# Side-chain changes in a nanobody against VapC

The target is the bacterial ribonuclease VapC.

Target sequence: MIAADTSLLVAGFATWHEAHEVAHGLVRERPFVPAHVALETYSVLTRLPPPHRVPAKVAGDFVRRVIEGRILVPPDDVFDEVIRLAARRQISGGAIFDAFIALTVLRNGATLSTRDRRALRTYEAVGVRYELLDLG

Starting nanobody, numbered sequentially along the chain: QVQLQESGGGLVQAGGSLRLSCAASGSPISRYQVTWYRQAPGKQREWVATMNDKGVLIYASSVEGRFTLSRDNAKNTVYLQMNSLKPEDTAVYYCNLSDRYGQYWGQGTQVTVSS

Predicted structure:
């Protein structure tokens, strides 16, 4: 049971991305999408610098398609748990969102597929099973 | 195909202890992330604890300090030691094994904690 983070979905959309072919192949396998990743993917795609910035409708259509029947909802108590974990493991700044994604995936019993090497420290600290999707 | 058998449930008084077992056959349990869930009547299934594929142990705050995961690779079994049990711990407990391809569930074992 595979879930994707934002780095994977962005690369799977973006035909100009160096890892597009590998990421797109995984997206076609219909990975699960953590709820936060759905919104973050839309945000990233619509804020890319020109000429890569994606129109709102195009980004929305993509995100709605990939999440159809595939959303992973965070459990009711995940916010208290992620904040407690972050404080204990000294996870700070934007990395708390990586912890939130990782805990959502972990609590749903999934494996997180990622291209984001910077997030791996946070994924390790949470204890989620992950796979780094490299260029092969 | 991996198959699971939970055991060790029963009736116990508050403050008591039980040890749940999740025995796997058909594949080494160490290949999987092992998760315990529980479900009380009329409630949503609740995450209890996880042993990831690297042996890292993560617990729900409601059970941390009272419940302990362990694994015996020779018996292909994961244990959930439950101490200081409370009536709120009353539920059917499910073992789940997961990898990148899917999830496998046991039938569940009933734990009833009387006040």
């Amino acid at each position: 049971m595979i879930a994707a983070d934002t780095s994977l979905l962005v690369a799977g959309f973006a035909t100009w991305h160096e890892a597009h072919e590998v990421a797109h192949g995984l997206v076609r396998e219909r990975p699960f999408v953590p709820a936060h990743v759905a919104l973050e993917t839309y945000s990233v795609l619509t804020r890319l610098p020109p000429p890569h910035r994606v129109p709102a409708k195009v980004a929305g259509d993509f995100v709605r398609r990939v999440i159809e029947g595939r959303i992973l909802v965070p459990p009711d108590d995940v916010f208290d748990e992620v904040i407690r974990l972050a404080a204990r493991r000294q996870i700070s700044g934007g990395a708390i969102f990586d912890a939130f994604i990782a805990l959502t995936v972990l609590r749903n019993g999934a494996t997180l597929s990622t291209r984001d090497r910077r997030a791996l420290r946070t994924y390790e600290a949470v204890g989620v099973r992950y796979e780094l999707l490299d260029l092969g | 195909q991996v198959q699971l058998q939970e055991s060790g449930g029963g009736l116990v008084q508050a403050g008591g202890s039980l040890r749940l077992s999740c025995a796997a056959s058909g594949s080494p349990i160490s290949r999987y992330q092992v998760t315990w869930y529980r479900q009380a009547p009329g409630k949503q299934r609740e995450w209890v604890a996880t042993m990831n594929d690297k042996g890292v142990l993560i617990y729900a705050s409601s059970v941390e300090g009272r419940f302990t995961l362990s694994r015996d690779n020779a018996k292909n079994t994961v244990y959930l030691q439950m101490n200081s049990l409370k009536p709120e711990d009353t539920a059917v407990y499910y073992c789940n094994l997961s990898d990148r391809y899917g999830q496998y569930w046991g039938q569940g074992t009933q734990v009833t904690v009387s006040s």

All structures and outcomes here come from computer prediction, and none from a laboratory measurement.

## 1. Position 54

Problem: The binder's Lys54, in CDR2, only grazes the target's Tyr130. What does tryptophan in place of Lys54 do?

Solution: The predicted effect is strongly negative. The candidate cannot be placed confidently on the target. Lysine's faint contact does not explain this, though the bulky ring may not fit.

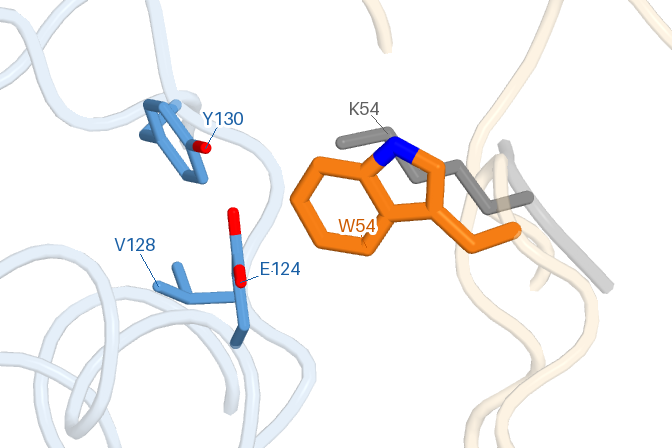
Tryptophan (orange) in place of Lys54 (gray), with target residues Glu124, Val128 and Tyr130 in blue. Throughout, dashed lines are the polar contacts of just the one model drawn; the text goes by what most predictions agree on, which may be fewer bonds.

## 2. Position 53

Problem: The binder's Asp53, in CDR2, lies against the target's Arg129 and forms a salt bridge with it. How does asparagine in place of Asp53 fare?

Solution: The predicted effect is neutral, so aspartate stays. Asparagine loses the salt bridge but still rests on Arg129, suggesting that the charge is dispensable.

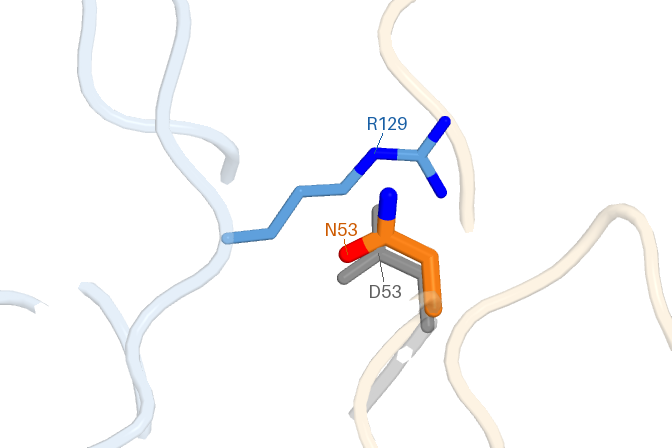
Asparagine in place of Asp53, with the target's Arg129.

## 3. Position 101

Problem: In CDR3, the binder's Tyr101 just brushes the target's Met1. What about methionine in place of Tyr101?

Solution: With a neutral predicted effect, the incumbent stands. The new side chain makes equally little contact, so this position probably contributes little.

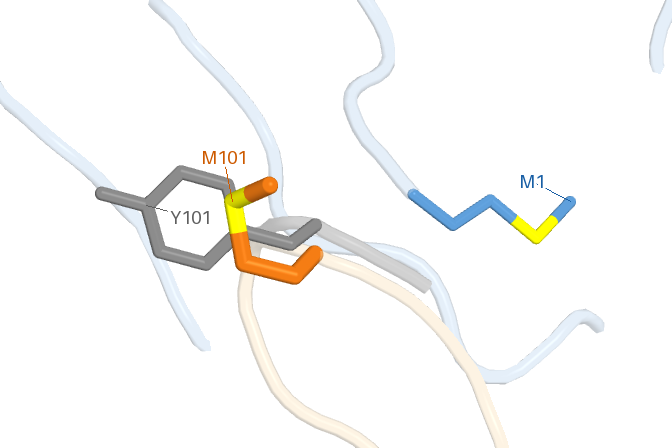
Methionine in place of Tyr101, with the target's Met1.

## 4. Position 98

Problem: The binder's Ser98, in CDR3, hydrogen-bonds to the target backbone at Gly109. What happens with asparagine in place of Ser98?

Solution: The predicted effect is positive, and this candidate becomes the incumbent. Asn98 keeps the hydrogen bond and also settles against Gly109. Glycine leaves its backbone accessible, and the larger polar side chain probably covers it better.

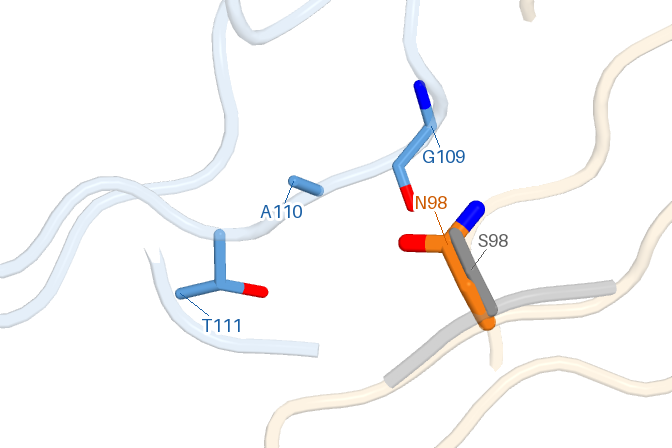
Asparagine in place of Ser98, with the target's Gly109, Ala110 and Thr111.

## 5. Position 58

Problem: The binder's Ile58, in CDR2, rests against the target's Leu106 and Gly127. What comes of aspartate in place of Ile58?

Solution: The change has a strongly negative predicted effect and is dropped. Asp58 scarcely reaches Leu106. The binder's Trp47 also loses contact with that leucine, and its Ser61 loses a hydrogen bond to the target's Glu81. A charge is probably costly beside this nonpolar patch.

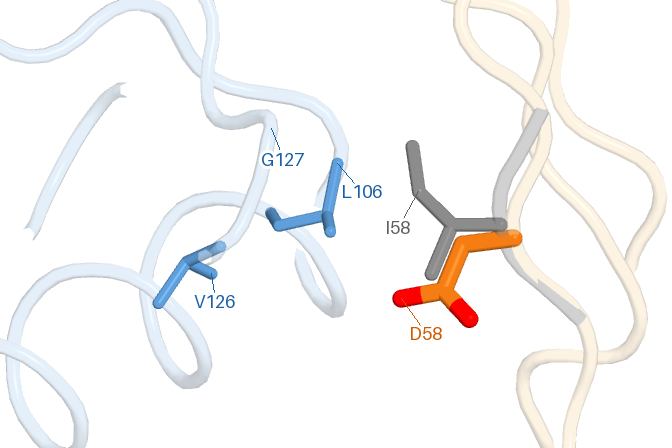
Aspartate in place of Ile58, with the target's Leu106, Val126 and Gly127.

## 6. Position 100

Problem: The binder's Arg100, in CDR3, bonds backbone to backbone with the target's Met1, lies against its Ile2 and Glu131, and forms a salt bridge with that glutamate. What does valine in place of Arg100 do?

Solution: Here the predicted effect is strongly negative, and arginine stays. No reliable complex emerges, plausibly because short, uncharged valine cannot replace the interaction with Glu131.

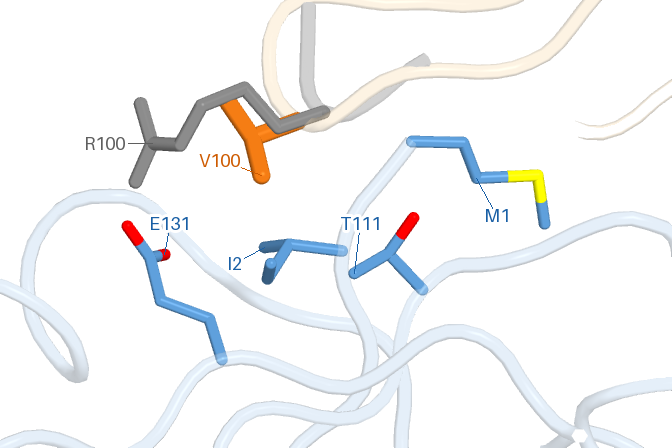
Valine in place of Arg100, with the target's Met1, Ile2, Thr111 and Glu131.

## 7. Position 31

Problem: The incumbent's Arg31, in CDR1, makes only glancing contact with the target's Arg129. How does leucine in place of Arg31 compare?

Solution: The predicted effect is neutral, and the change is not kept. The Leu31 backbone hydrogen-bonds to Arg129, and the binder's Thr50 meets the target's Leu106, yet these additions bring no clear benefit.

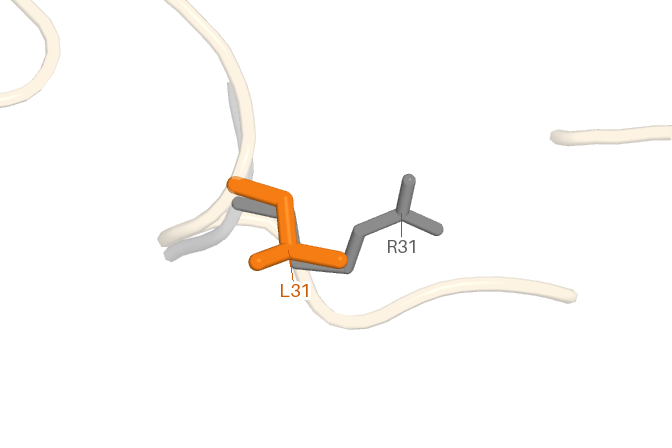
Leucine in place of Arg31, with no target residue near enough to draw.

## 8. Position 103

Problem: The binder's Gln103, in CDR3, leans on the target's Met1 and hydrogen-bonds to its backbone at Asn108 and Gly109. What about isoleucine in place of Gln103?

Solution: A strongly negative predicted effect leaves the incumbent unchanged. The candidate's position on the target is uncertain. Isoleucine's side chain cannot form hydrogen bonds, which likely removes an anchor.

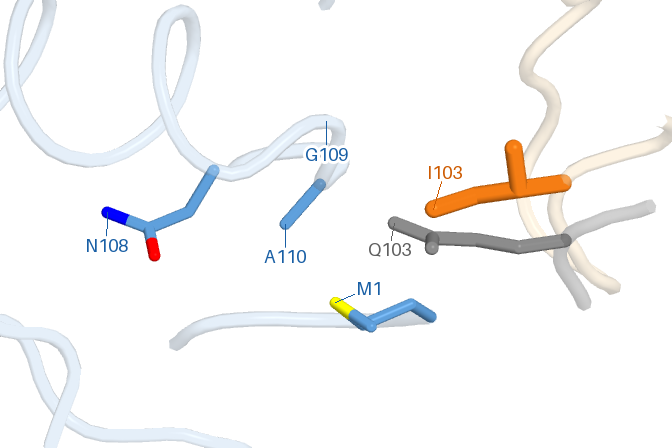
Isoleucine in place of Gln103, with the target's Met1, Asn108, Gly109 and Ala110.

## 9. Position 52

Problem: The binder's Asn52, in CDR2, hydrogen-bonds to the target backbone at Gly127. What follows from methionine in place of Asn52?

Solution: The predicted effect is strongly negative, so asparagine remains. The model finds no convincing arrangement, perhaps because methionine is longer and has no amide to offer that backbone.

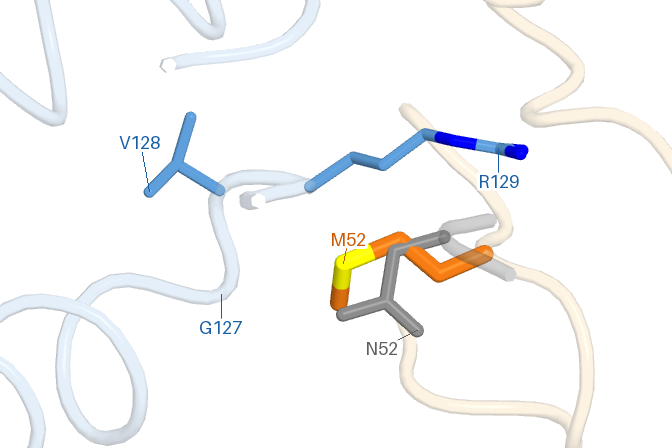
Methionine in place of Asn52, overlaid on the incumbent's pose, with the target's Gly127, Val128 and Arg129.

## 10. Position 58

Problem: The binder's Ile58 still sits against the target's Leu106 and Gly127. How does threonine in place of Ile58 fare?

Solution: Its predicted effect is strongly positive, giving a new incumbent that carries both Asn98 and Thr58. Threonine hydrogen-bonds to the target backbone at Val126. Nearby, the binder's Thr50 and Val56 now meet the target's Leu106 and Gly127 respectively, and its Leu57 backbone bonds to the target's Arg89. Threonine branches like isoleucine but is smaller, and offers a hydroxyl without aspartate's charge, which may let CDR2 sit closer.

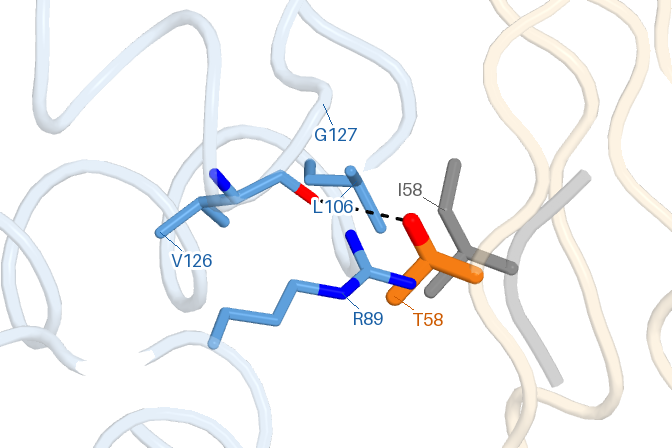
Threonine in place of Ile58, with the target's Arg89, Leu106, Val126 and Gly127.

## 11. Position 53

Problem: The binder's Asp53 retains its close contact and salt bridge with the target's Arg129. What does threonine in place of Asp53 do?

Solution: The predicted effect is strongly negative, and the incumbent holds. Thr53 hardly meets Arg129. The binder's Gln33 and Tyr37 lose hydrogen bonds to the target backbone at Arg129 and Gly109 respectively, and its Gln103 parts from the target's Met1. Since uncharged asparagine is tolerated in the starting design, shape is a likelier cause than charge.

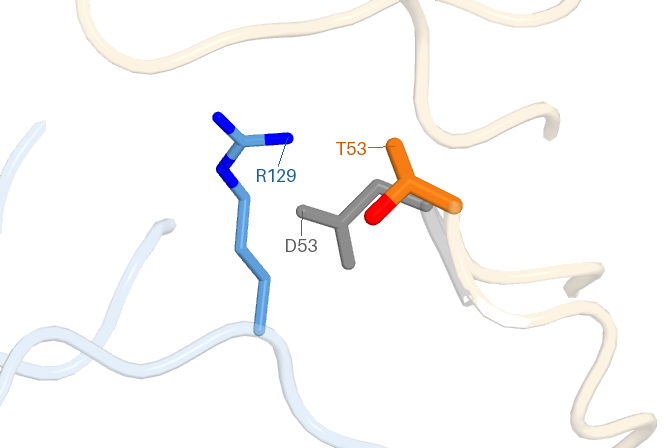
Threonine in place of Asp53, with the target's Arg129.

## 12. Position 100

Problem: The binder's Arg100 engages the target's Met1, Ile2 and Glu131. What happens with tryptophan in place of Arg100?

Solution: This candidate has a strongly negative predicted effect and is set aside. It yields no trustworthy complex, suggesting that bulk cannot substitute for a flexible, positively charged side chain.

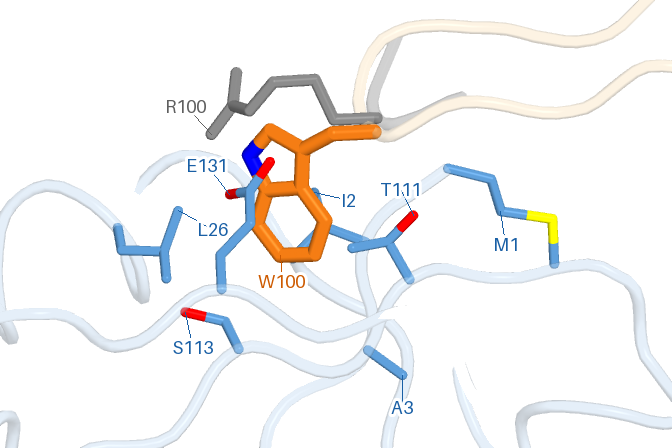
Tryptophan in place of Arg100, overlaid on the incumbent's pose, with target residues including Met1, Ile2 and Glu131.

## 13. Position 100

Problem: The binder's Arg100 pairs its charge with the target's Glu131. What about lysine in place of Arg100?

Solution: The predicted effect is negative, so arginine is retained. Lysine preserves the local contacts, salt bridge included, but the binder's Gln33 loses its bond to the target backbone at Arg129. Arginine's broad, flat tip may hold a geometry that charge alone does not.

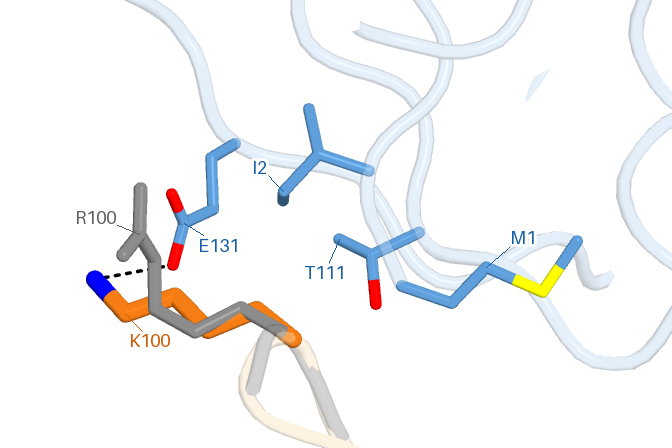
Lysine in place of Arg100, with the target's Met1, Ile2, Thr111 and Glu131.

## 14. Position 52

Problem: The binder's Asn52 now nestles against the target's Gly127 as well as bonding to its backbone. How does lysine in place of Asn52 compare?

Solution: The predicted effect is strongly negative, and the change is discarded. The candidate has no dependable placement. As with methionine, a long side chain probably suits this spot less than a compact amide.

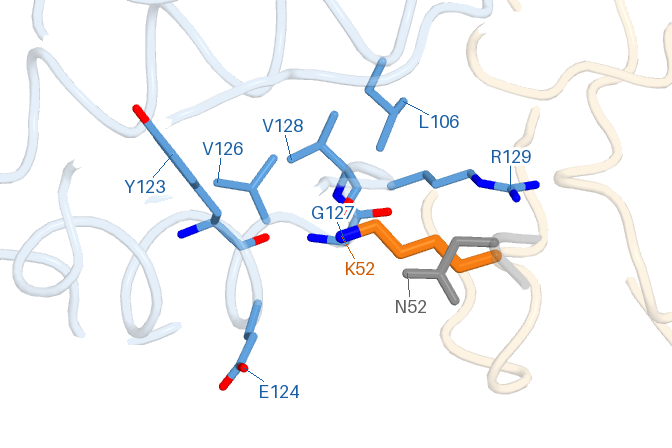
Lysine in place of Asn52, overlaid on the incumbent's pose, with target residues including Val126, Gly127 and Arg129.

## 15. Position 102

Problem: The binder's Gly102, in CDR3, lightly touches the target's Met1. What does proline in place of Gly102 do?

Solution: Proline's predicted effect is strongly negative, and glycine stays. The complex cannot be modelled with confidence. So slight a contact explains little, but proline's ring may distort the loop that positions the binder's Arg100 and Gln103.

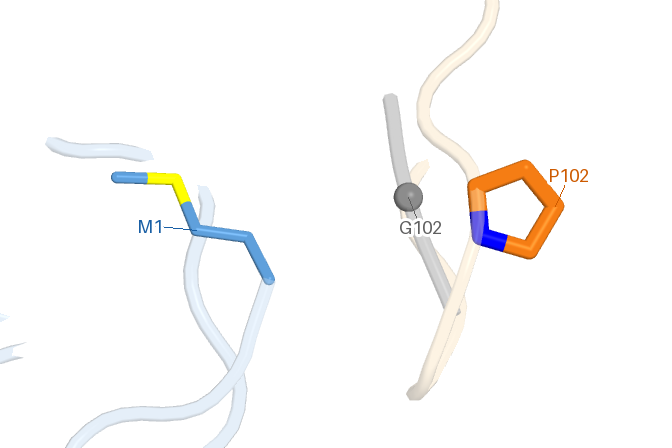
Proline in place of Gly102, with the target's Met1.

## 16. Position 100

Problem: The binder's Arg100 contacts the target's Met1 and Ile2 while forming its salt bridge to Glu131. What comes of histidine in place of Arg100?

Solution: The predicted effect is strongly negative, leaving the incumbent as it is. Histidine keeps the backbone bond and the packing, but an ordinary hydrogen bond replaces the salt bridge. Being shorter and mostly uncharged, it is probably a poorer partner for glutamate.

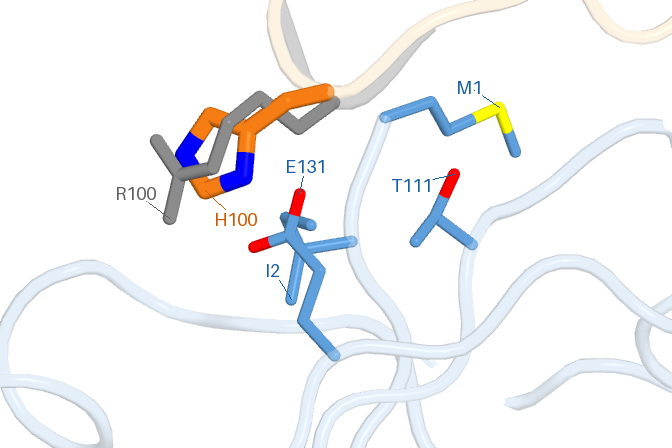
Histidine in place of Arg100, with the target's Met1, Ile2, Thr111 and Glu131.

## What VapC wants from a binder

The best design has asparagine in place of Ser98 and threonine in place of Ile58. Relative to the start, the predicted effect is strongly positive, and the interface is modelled with confidence.

Final sequence: QVQLQESGGGLVQAGGSLRLSCAASGSPISRYQVTWYRQAPGKQREWVATMNDKGVLTYASSVEGRFTLSRDNAKNTVYLQMNSLKPEDTAVYYCNLNDRYGQYWGQGTQVTVSS

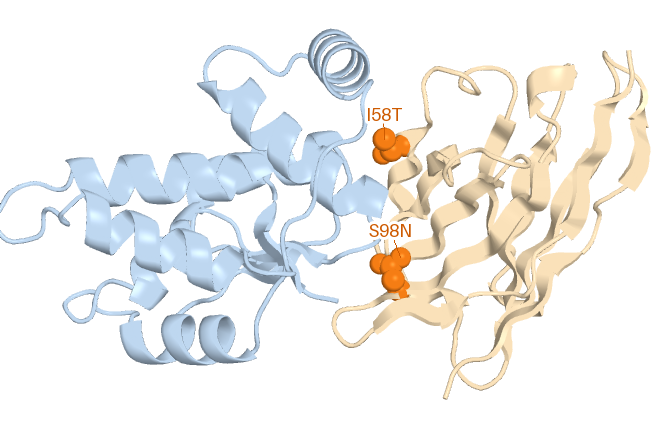
The final complex, with the target pale blue, the binder pale orange and its Asn98 and Thr58 side chains as orange spheres.

The predictions favor uncharged polar side chains against the target's exposed backbone. The binder's Asn52 and Thr58 meet the target's Gly127 and Val126, while its Asn98 and Gln103 gather around the target's Gly109. In the framework, Tyr37 and Trp47 add contacts around the target's Arg107, though no candidate tests them.

At binder position 100, facing the target's Glu131, arginine is preferred even over lysine. Position 53 accepts aspartate or asparagine against the target's Arg129, and positions 31 and 101 tolerate the changes tried.

The predictions argue against long side chains at binder position 52, threonine at 53, tryptophan at 54, a negative charge at 58, an uncharged residue at 100, proline at 102 and nonpolar isoleucine at 103.